A binder for this site on NusB, a transcription antitermination protein from Alphaproteobacteria, faces a mixed chemical problem. Leucine and aromatic side chains lie among acids, amides and bases on helices and loops, so covering the greasy parts risks cutting polar groups off from water.

Target sequence: MTRRKASGGSQARRQRSAARMHAVQATYQLDLNEDDAATVIAEFQAHRLGHDLDGEPLVSADRDFFQDLVAGSHDRRLELDRMIEGALSLDYDLDRLETLLRALLRVAGYELLARIDVPARVVIDEYVDLSHAFFSGAEPSLVNAVLDRLARRIRRDELAAGRGG

Starting minibinder, 69 residues: MTEELVYEEDEFLVFNAHPDGIKNLVLFHVKRKGSDDPPLYFAYLPPNQSAKTHRKDGRYAISQVRARE

All structures and outcomes here are computed, with no assay behind any verdict. Each mutant is built from and compared with the incumbent, the best design so far. Swaps always name binder residues.

Tyr44 sits in a binder strand, with no assignable contacts because the starting design has no reliable placement on the target. What does Tyr44Pro do to affinity?

Prediction: It raises it, and this mutant becomes the incumbent. Pro44 rests against the target's Gln25. Proline restricts the backbone and may settle the local shape, though one contact explains little.

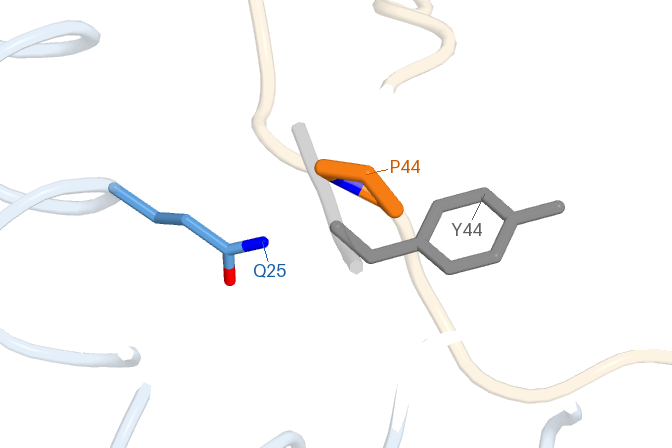
Tyr44Pro beside the target's Gln25, with the old side chain gray, the new one orange and target residues blue. Only one of the repeated predictions is pictured each time, with dashes for its possible hydrogen bonds; the text follows the consensus of the predictions, so the two can differ.

In the binder's helix, Ile62 lies against the target's Glu43, and the Ser63 backbone hydrogen-bonds to its His47. Would Ile62Met + Ser63Val outcompete the incumbent?

Prediction: No, it would plausibly lose by a wide margin. The model can no longer place the binder with confidence. Altered side-chain shapes may disturb how the helix sits, but neither swap can be singled out.

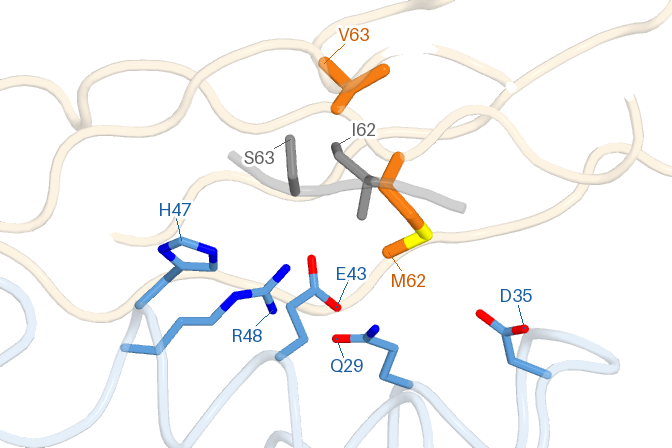
Ile62Met + Ser63Val on the incumbent's pose, with the target's Gln29, Asp35, Glu43, His47 and Arg48.

Lys23, in a binder loop, lies against the target's Ala133 and Phe134, hydrogen-bonds to the His132 backbone and pairs backbones with Phe134. Could Lys23Asp weaken the interaction?

Prediction: Yes, it likely weakens it greatly, and no dependable pose remains. Lysine has a long hydrocarbon stem to lay over this nonpolar patch, whereas aspartate probably brings its charge too close.

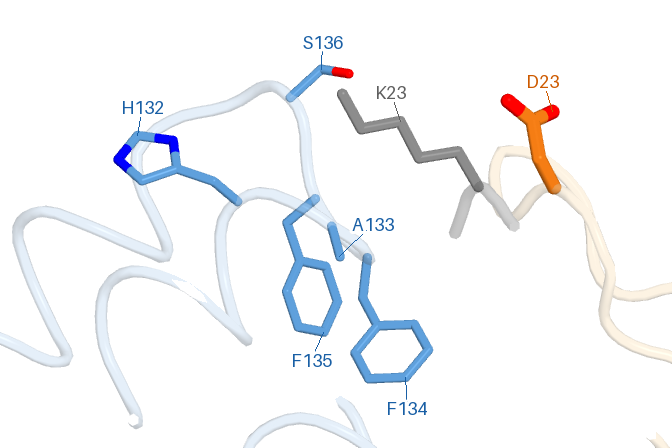
Lys23Asp on the incumbent's pose, beside target residues His132 to Ser136.

The binder's loop residue Leu25 nestles against the target's Tyr28 and Phe134, while Ile62 meets its Glu43. Does Leu25Lys + Ile62Met help, hurt or make no difference?

Prediction: It hurts badly, leaving the binder's placement uncertain. A charge in that aromatic nook could be costly, but Ile62Met has now appeared in two poor mutants and may share the blame.

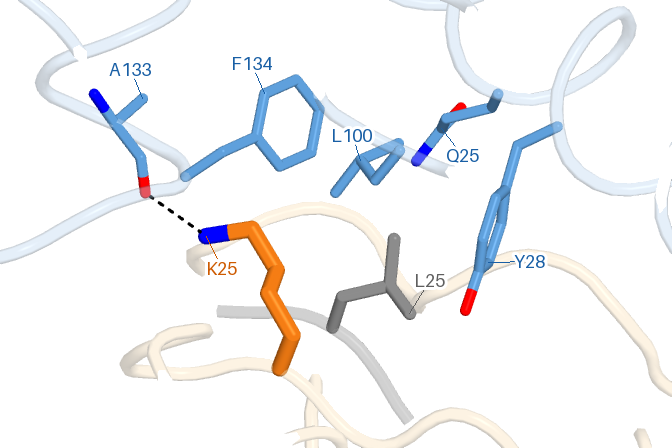
Leu25Lys among the target's Gln25, Tyr28, Leu100, Ala133 and Phe134.

Asp57, in the binder's helix, makes no lasting contact with the target. What does Asp57Phe do to affinity?

Prediction: It raises it sharply, and the swap is carried forward. Phe57 lies against the target's Glu43 and the pose shifts. The binder's Ser50 and Thr53 now hydrogen-bond to the target's Asp54, and Thr53 also touches its Leu53. Removing an acid near Glu43 probably eases repulsion, while the ring adds surface to bury.

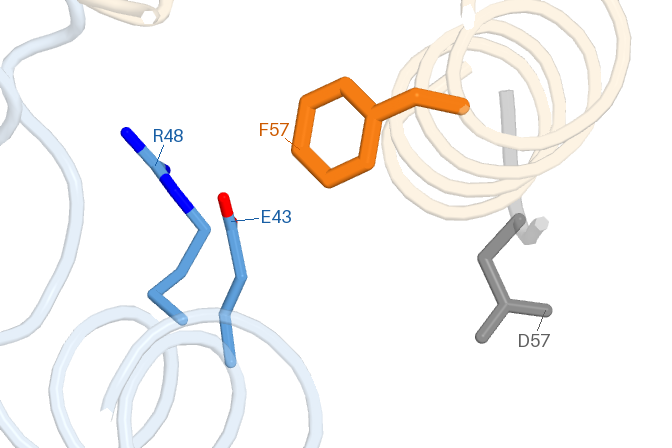
Asp57Phe with the target's Glu43 and Arg48, the earlier binder laid onto the mutant's pose.

Tyr41, in a binder strand, hydrogen-bonds to the target's Gln29 and Glu43. Would Tyr41Leu outcompete the incumbent?

Prediction: No, it would plausibly fall far behind. Leu41 only grazes the target's Asn33, and the binder's Thr53 loses its contact with the target's Leu53. Leucine has neither tyrosine's reach nor its hydroxyl, and either could matter on this polar surface.

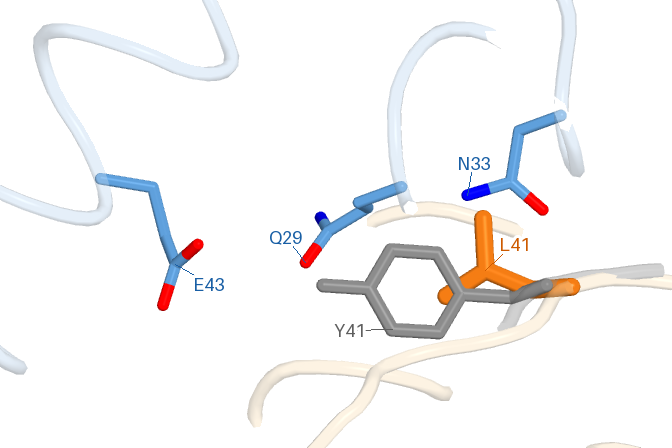
Tyr41Leu near the target's Gln29, Asn33 and Glu43.

The binder's Lys23 still holds the target's His132 to Phe134 stretch, and its loop residue Asn48 just brushes the target's Asp54. Could Lys23Glu + Asn48Asp weaken the interaction?

Prediction: Yes, likely by a lot, as the pose becomes unreliable. The result echoes the earlier acid at position 23, but Asp48 might also repel the target's Asp54, so the cause is unresolved.

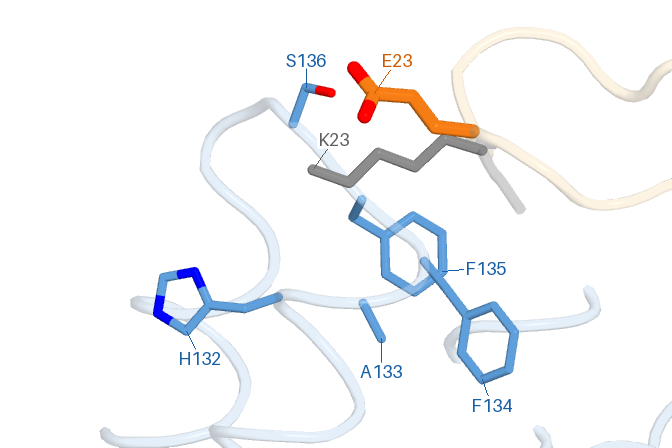
Lys23Glu on the incumbent's pose, with target residues His132 to Ser136.

How does Lys23Ile rate, given the lysine's contacts with the target's His132, Ala133 and Phe134?

Prediction: Neutral, so the incumbent stays. Ile23 gives up the His132 bond, keeps the backbone pairing with Phe134 and covers Ala133 through Ser136. The binder's Gly21 gains hydrogen bonds to the target's Ser136, and its Leu25 reaches the target's Leu100. The positive charge seems dispensable when a nonpolar side chain takes over.

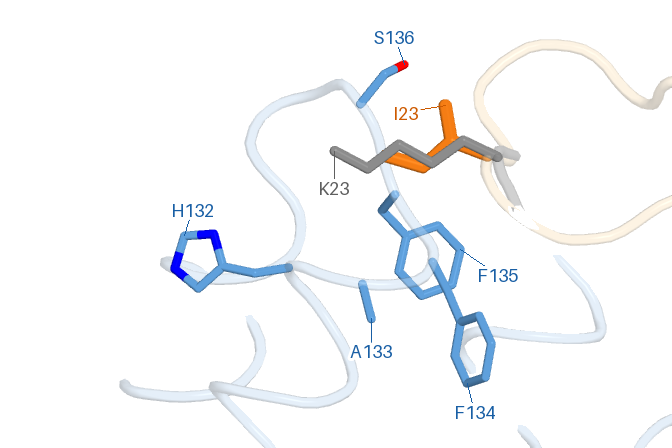
Lys23Ile alongside target residues His132 to Ser136.

Arg68, at the end of the binder's helix, forms a salt bridge with the target's Asp35. What does Arg68Lys do to affinity?

Prediction: It leaves it about the same, and the swap is not kept. Lys68 preserves the bridge, suggesting that either base serves. Elsewhere the binder's Leu27 meets the target's Leu32, while its Tyr41 lets go of the target's Gln29.

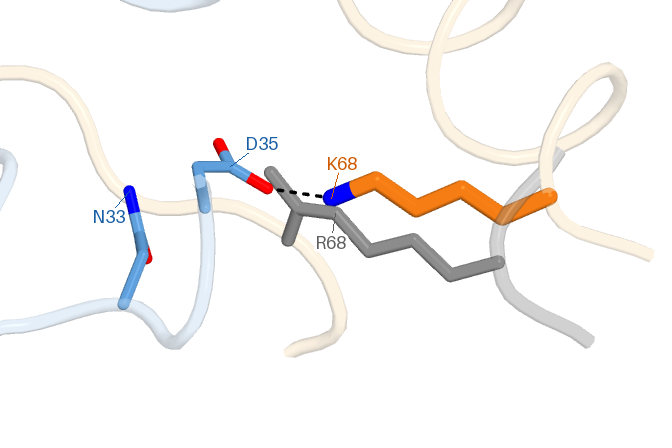
Arg68Lys with the target's Asn33 and Asp35.

The binder's strand residue Leu45 and helix residue Thr53 both press on the target's Leu53, and Thr53 hydrogen-bonds to its Asp54. Would Leu45Tyr + Thr53Tyr outcompete the incumbent?

Prediction: No, it would plausibly lose heavily. Those contacts vanish, with both tyrosines skimming the target's Arg48 and Tyr45 also its Gln25. The binder's Leu25 does reach the target's Leu100, but one or both rings are probably too bulky for their place.

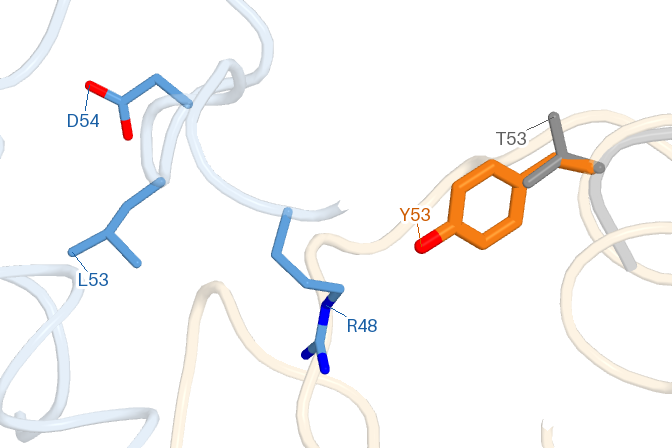
Thr53Tyr near the target's Arg48, Leu53 and Asp54.

Phe42, in a binder strand, rests on the target's Leu32 and hydrogen-bonds through its backbone to Asn33, while Arg68 pairs with the target's Asp35. Could Phe42Leu + Arg68Tyr weaken the interaction?

Prediction: Yes, it likely does. Leu42 retains both contacts, but Tyr68 makes only glancing contact with the target's Thr39. The missing salt bridge is the likelier cause.

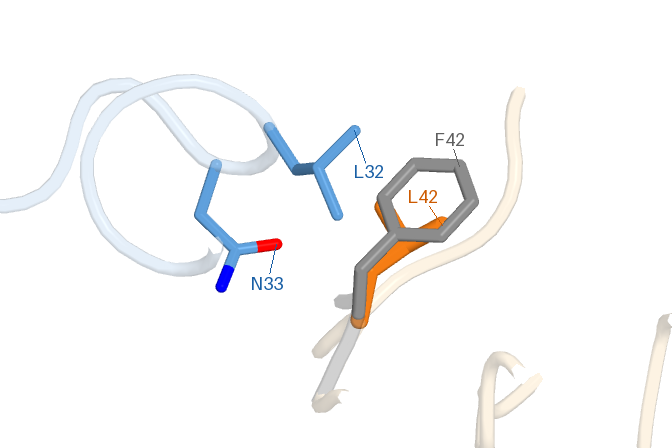
Phe42Leu beside the target's Leu32 and Asn33.

The binder's loop residue Ser50 hydrogen-bonds to the target's Asp54 through both backbone and side chain, and Phe57 lies on the target's Glu43. Is Ser50Ala + Phe57Leu helpful, harmful or neutral?

Prediction: Very harmful. Ala50 has no stable partner, and Leu57 scarcely reaches the target's Leu53. The binder's Thr53 also loses its bond to Asp54, and Pro44 leaves the target's Gln25. Losing the hydroxyl, the ring or both could unseat this region.

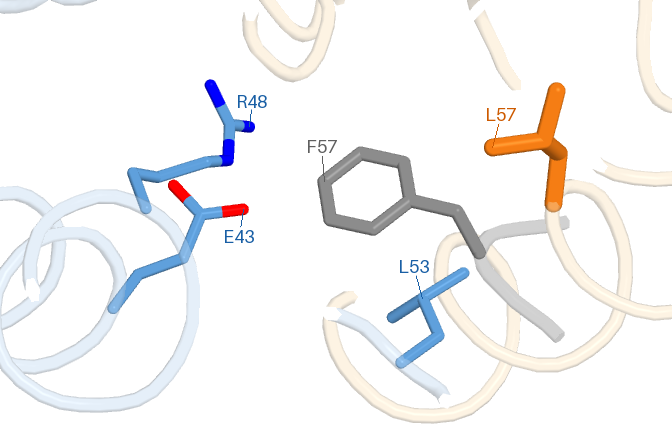
Phe57Leu with the target's Glu43, Arg48 and Leu53.

The binder's Tyr41 bonds to the target's Gln29 and Glu43, and its Ser50 to the target's Asp54. What does Tyr41Leu + Ser50Glu do to affinity?

Prediction: It reduces it steeply. Leu41 takes over the binder's Phe42 contacts with the target's Leu32 and Asn33, as if the strand had slipped. The binder's Leu27 and Ala43 pick up the target's Leu32 and Gln29, respectively, while Glu50 finds no steady partner. An acid may be repelled by Asp54, but Tyr41Leu alone was already very damaging.

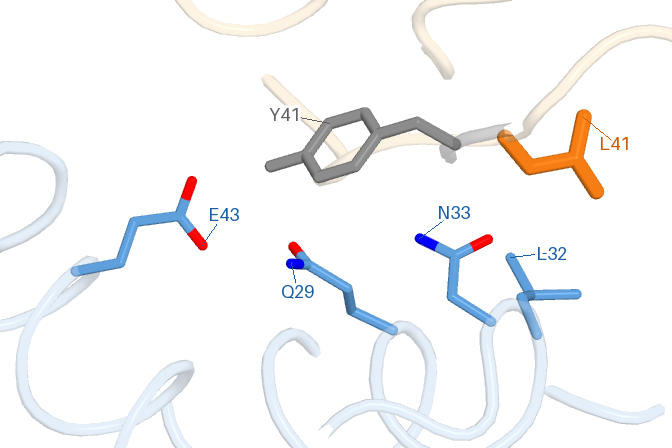
Tyr41Leu amid the target's Gln29, Leu32, Asn33 and Glu43.

The binder's Lys23 lies along the target's His132 to Phe134, and its strand residue Ala43 lightly touches the target's Gln29 and Arg48. Would Lys23Ile + Ala43Ile outcompete the incumbent?

Prediction: Yes, plausibly, and both swaps are carried forward. Ile23 covers the target's Ala133 to Phe135 with its backbone pairing intact, and the binder's Gly21 bonds to the target's Ser136. Tyr41 trades both hydrogen bonds for packing against the target's Asn33, and Pro44 leaves the target's Gln25. Since Lys23Ile alone was neutral, the gain presumably needs Ile43, although its still faint contacts do not show why.

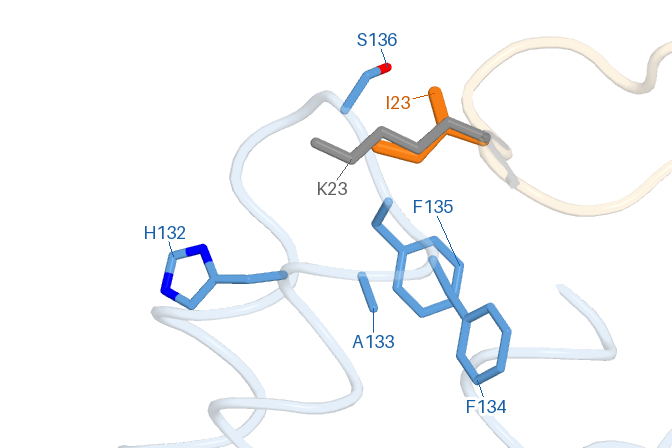
Lys23Ile against target residues His132 to Ser136.

The binder's Phe42 still sits on the target's Leu32, with a backbone bond to its Asn33. Could Phe42Leu by itself weaken the interaction?

Prediction: Unlikely; it should stay similar, and the incumbent stands. Both contacts survive, and the binder's Thr53 adds a bond to the target's Leu53 backbone. Either hydrophobic side chain seems adequate, which further implicates Arg68Tyr in the earlier pair.

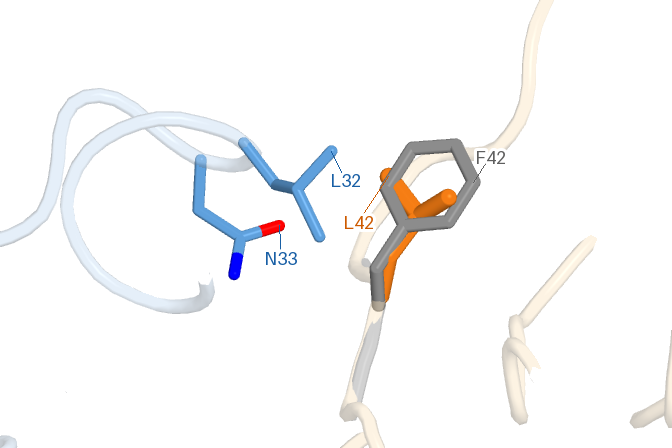
Phe42Leu next to the target's Leu32 and Asn33.

The binder's Leu25 now fits against the target's Gln25, Leu100 and Phe134. Does Leu25Thr help, hurt or neither?

Prediction: Neither, and leucine stays. Thr25 hydrogen-bonds to the target's Gln25, which may make up for the lost packing.

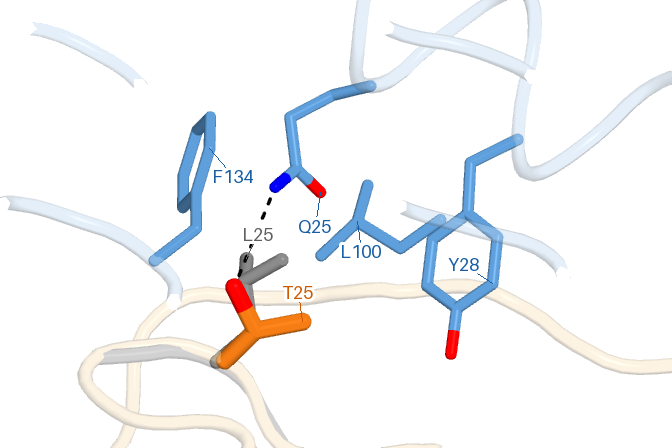
Leu25Thr with the target's Gln25, Tyr28, Leu100 and Phe134.

Gly21, in a binder loop, uses its backbone to hydrogen-bond to both the backbone and side chain of the target's Ser136. What does Gly21Lys do to affinity?

Prediction: It reduces it drastically, and the model finds no convincing pose. The loop may need a backbone shape that favors glycine, or may lack room for a long, charged side chain.

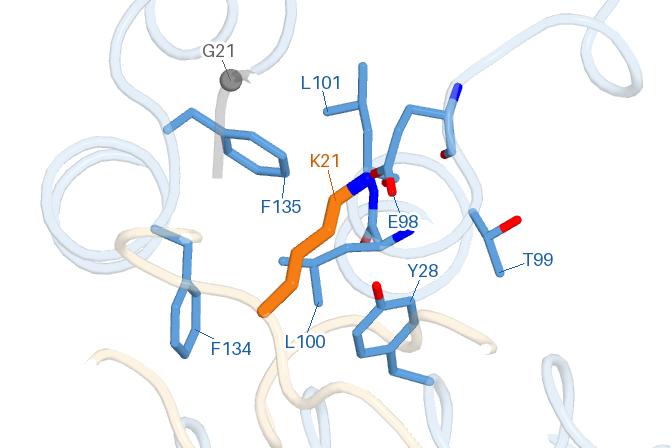
Gly21Lys on the incumbent's pose, with target residues including Glu98, Leu100, Phe134 and Phe135.

The best design overall carries Lys23Ile + Ala43Ile + Tyr44Pro + Asp57Phe. It has a confidently modelled interface and is predicted to bind far better than the start.

Final sequence: MTEELVYEEDEFLVFNAHPDGIINLVLFHVKRKGSDDPPLYFIPLPPNQSAKTHRKFGRYAISQVRARE

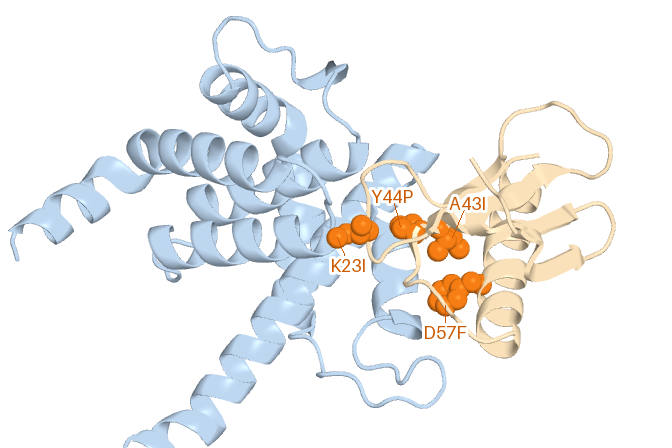
The final complex, with the target pale blue, the binder pale orange and side chains that differ from the start as orange spheres.

So what does this target want? The predictions favor a binder loop that pairs backbones with the target's Phe134 and Ser136, with glycine at 21 and a hydrocarbon-rich side chain at 23. The binder's Ile22, never varied, adds packing against the target's Leu100 and Phe135, and position 25 accepts leucine or threonine.

Along the binder's strand, they favor tyrosine at 41, which ends up against the target's Asn33 and hydrogen-bonded to its Asp35, and phenylalanine or leucine at 42 over the target's Leu32. Isoleucine at 43 is favored alongside Ile23, as is proline at 44, which finally rests on the target's Tyr28 and Gln29.

Further on, they favor small hydroxyl residues at 50 and 53 for the target's Asp54, though neither was varied alone. They also favor phenylalanine at 57, finally lying on the target's His47 and Arg48, and a base at 68 facing its Asp35.

The predictions argue against lysine at 21, aspartate at 23 or 57, and leucine at 41. On weaker evidence from paired swaps, they also discourage glutamate at 23 or 50, lysine at 25, tyrosine at 45, 53 or 68, and methionine at 62.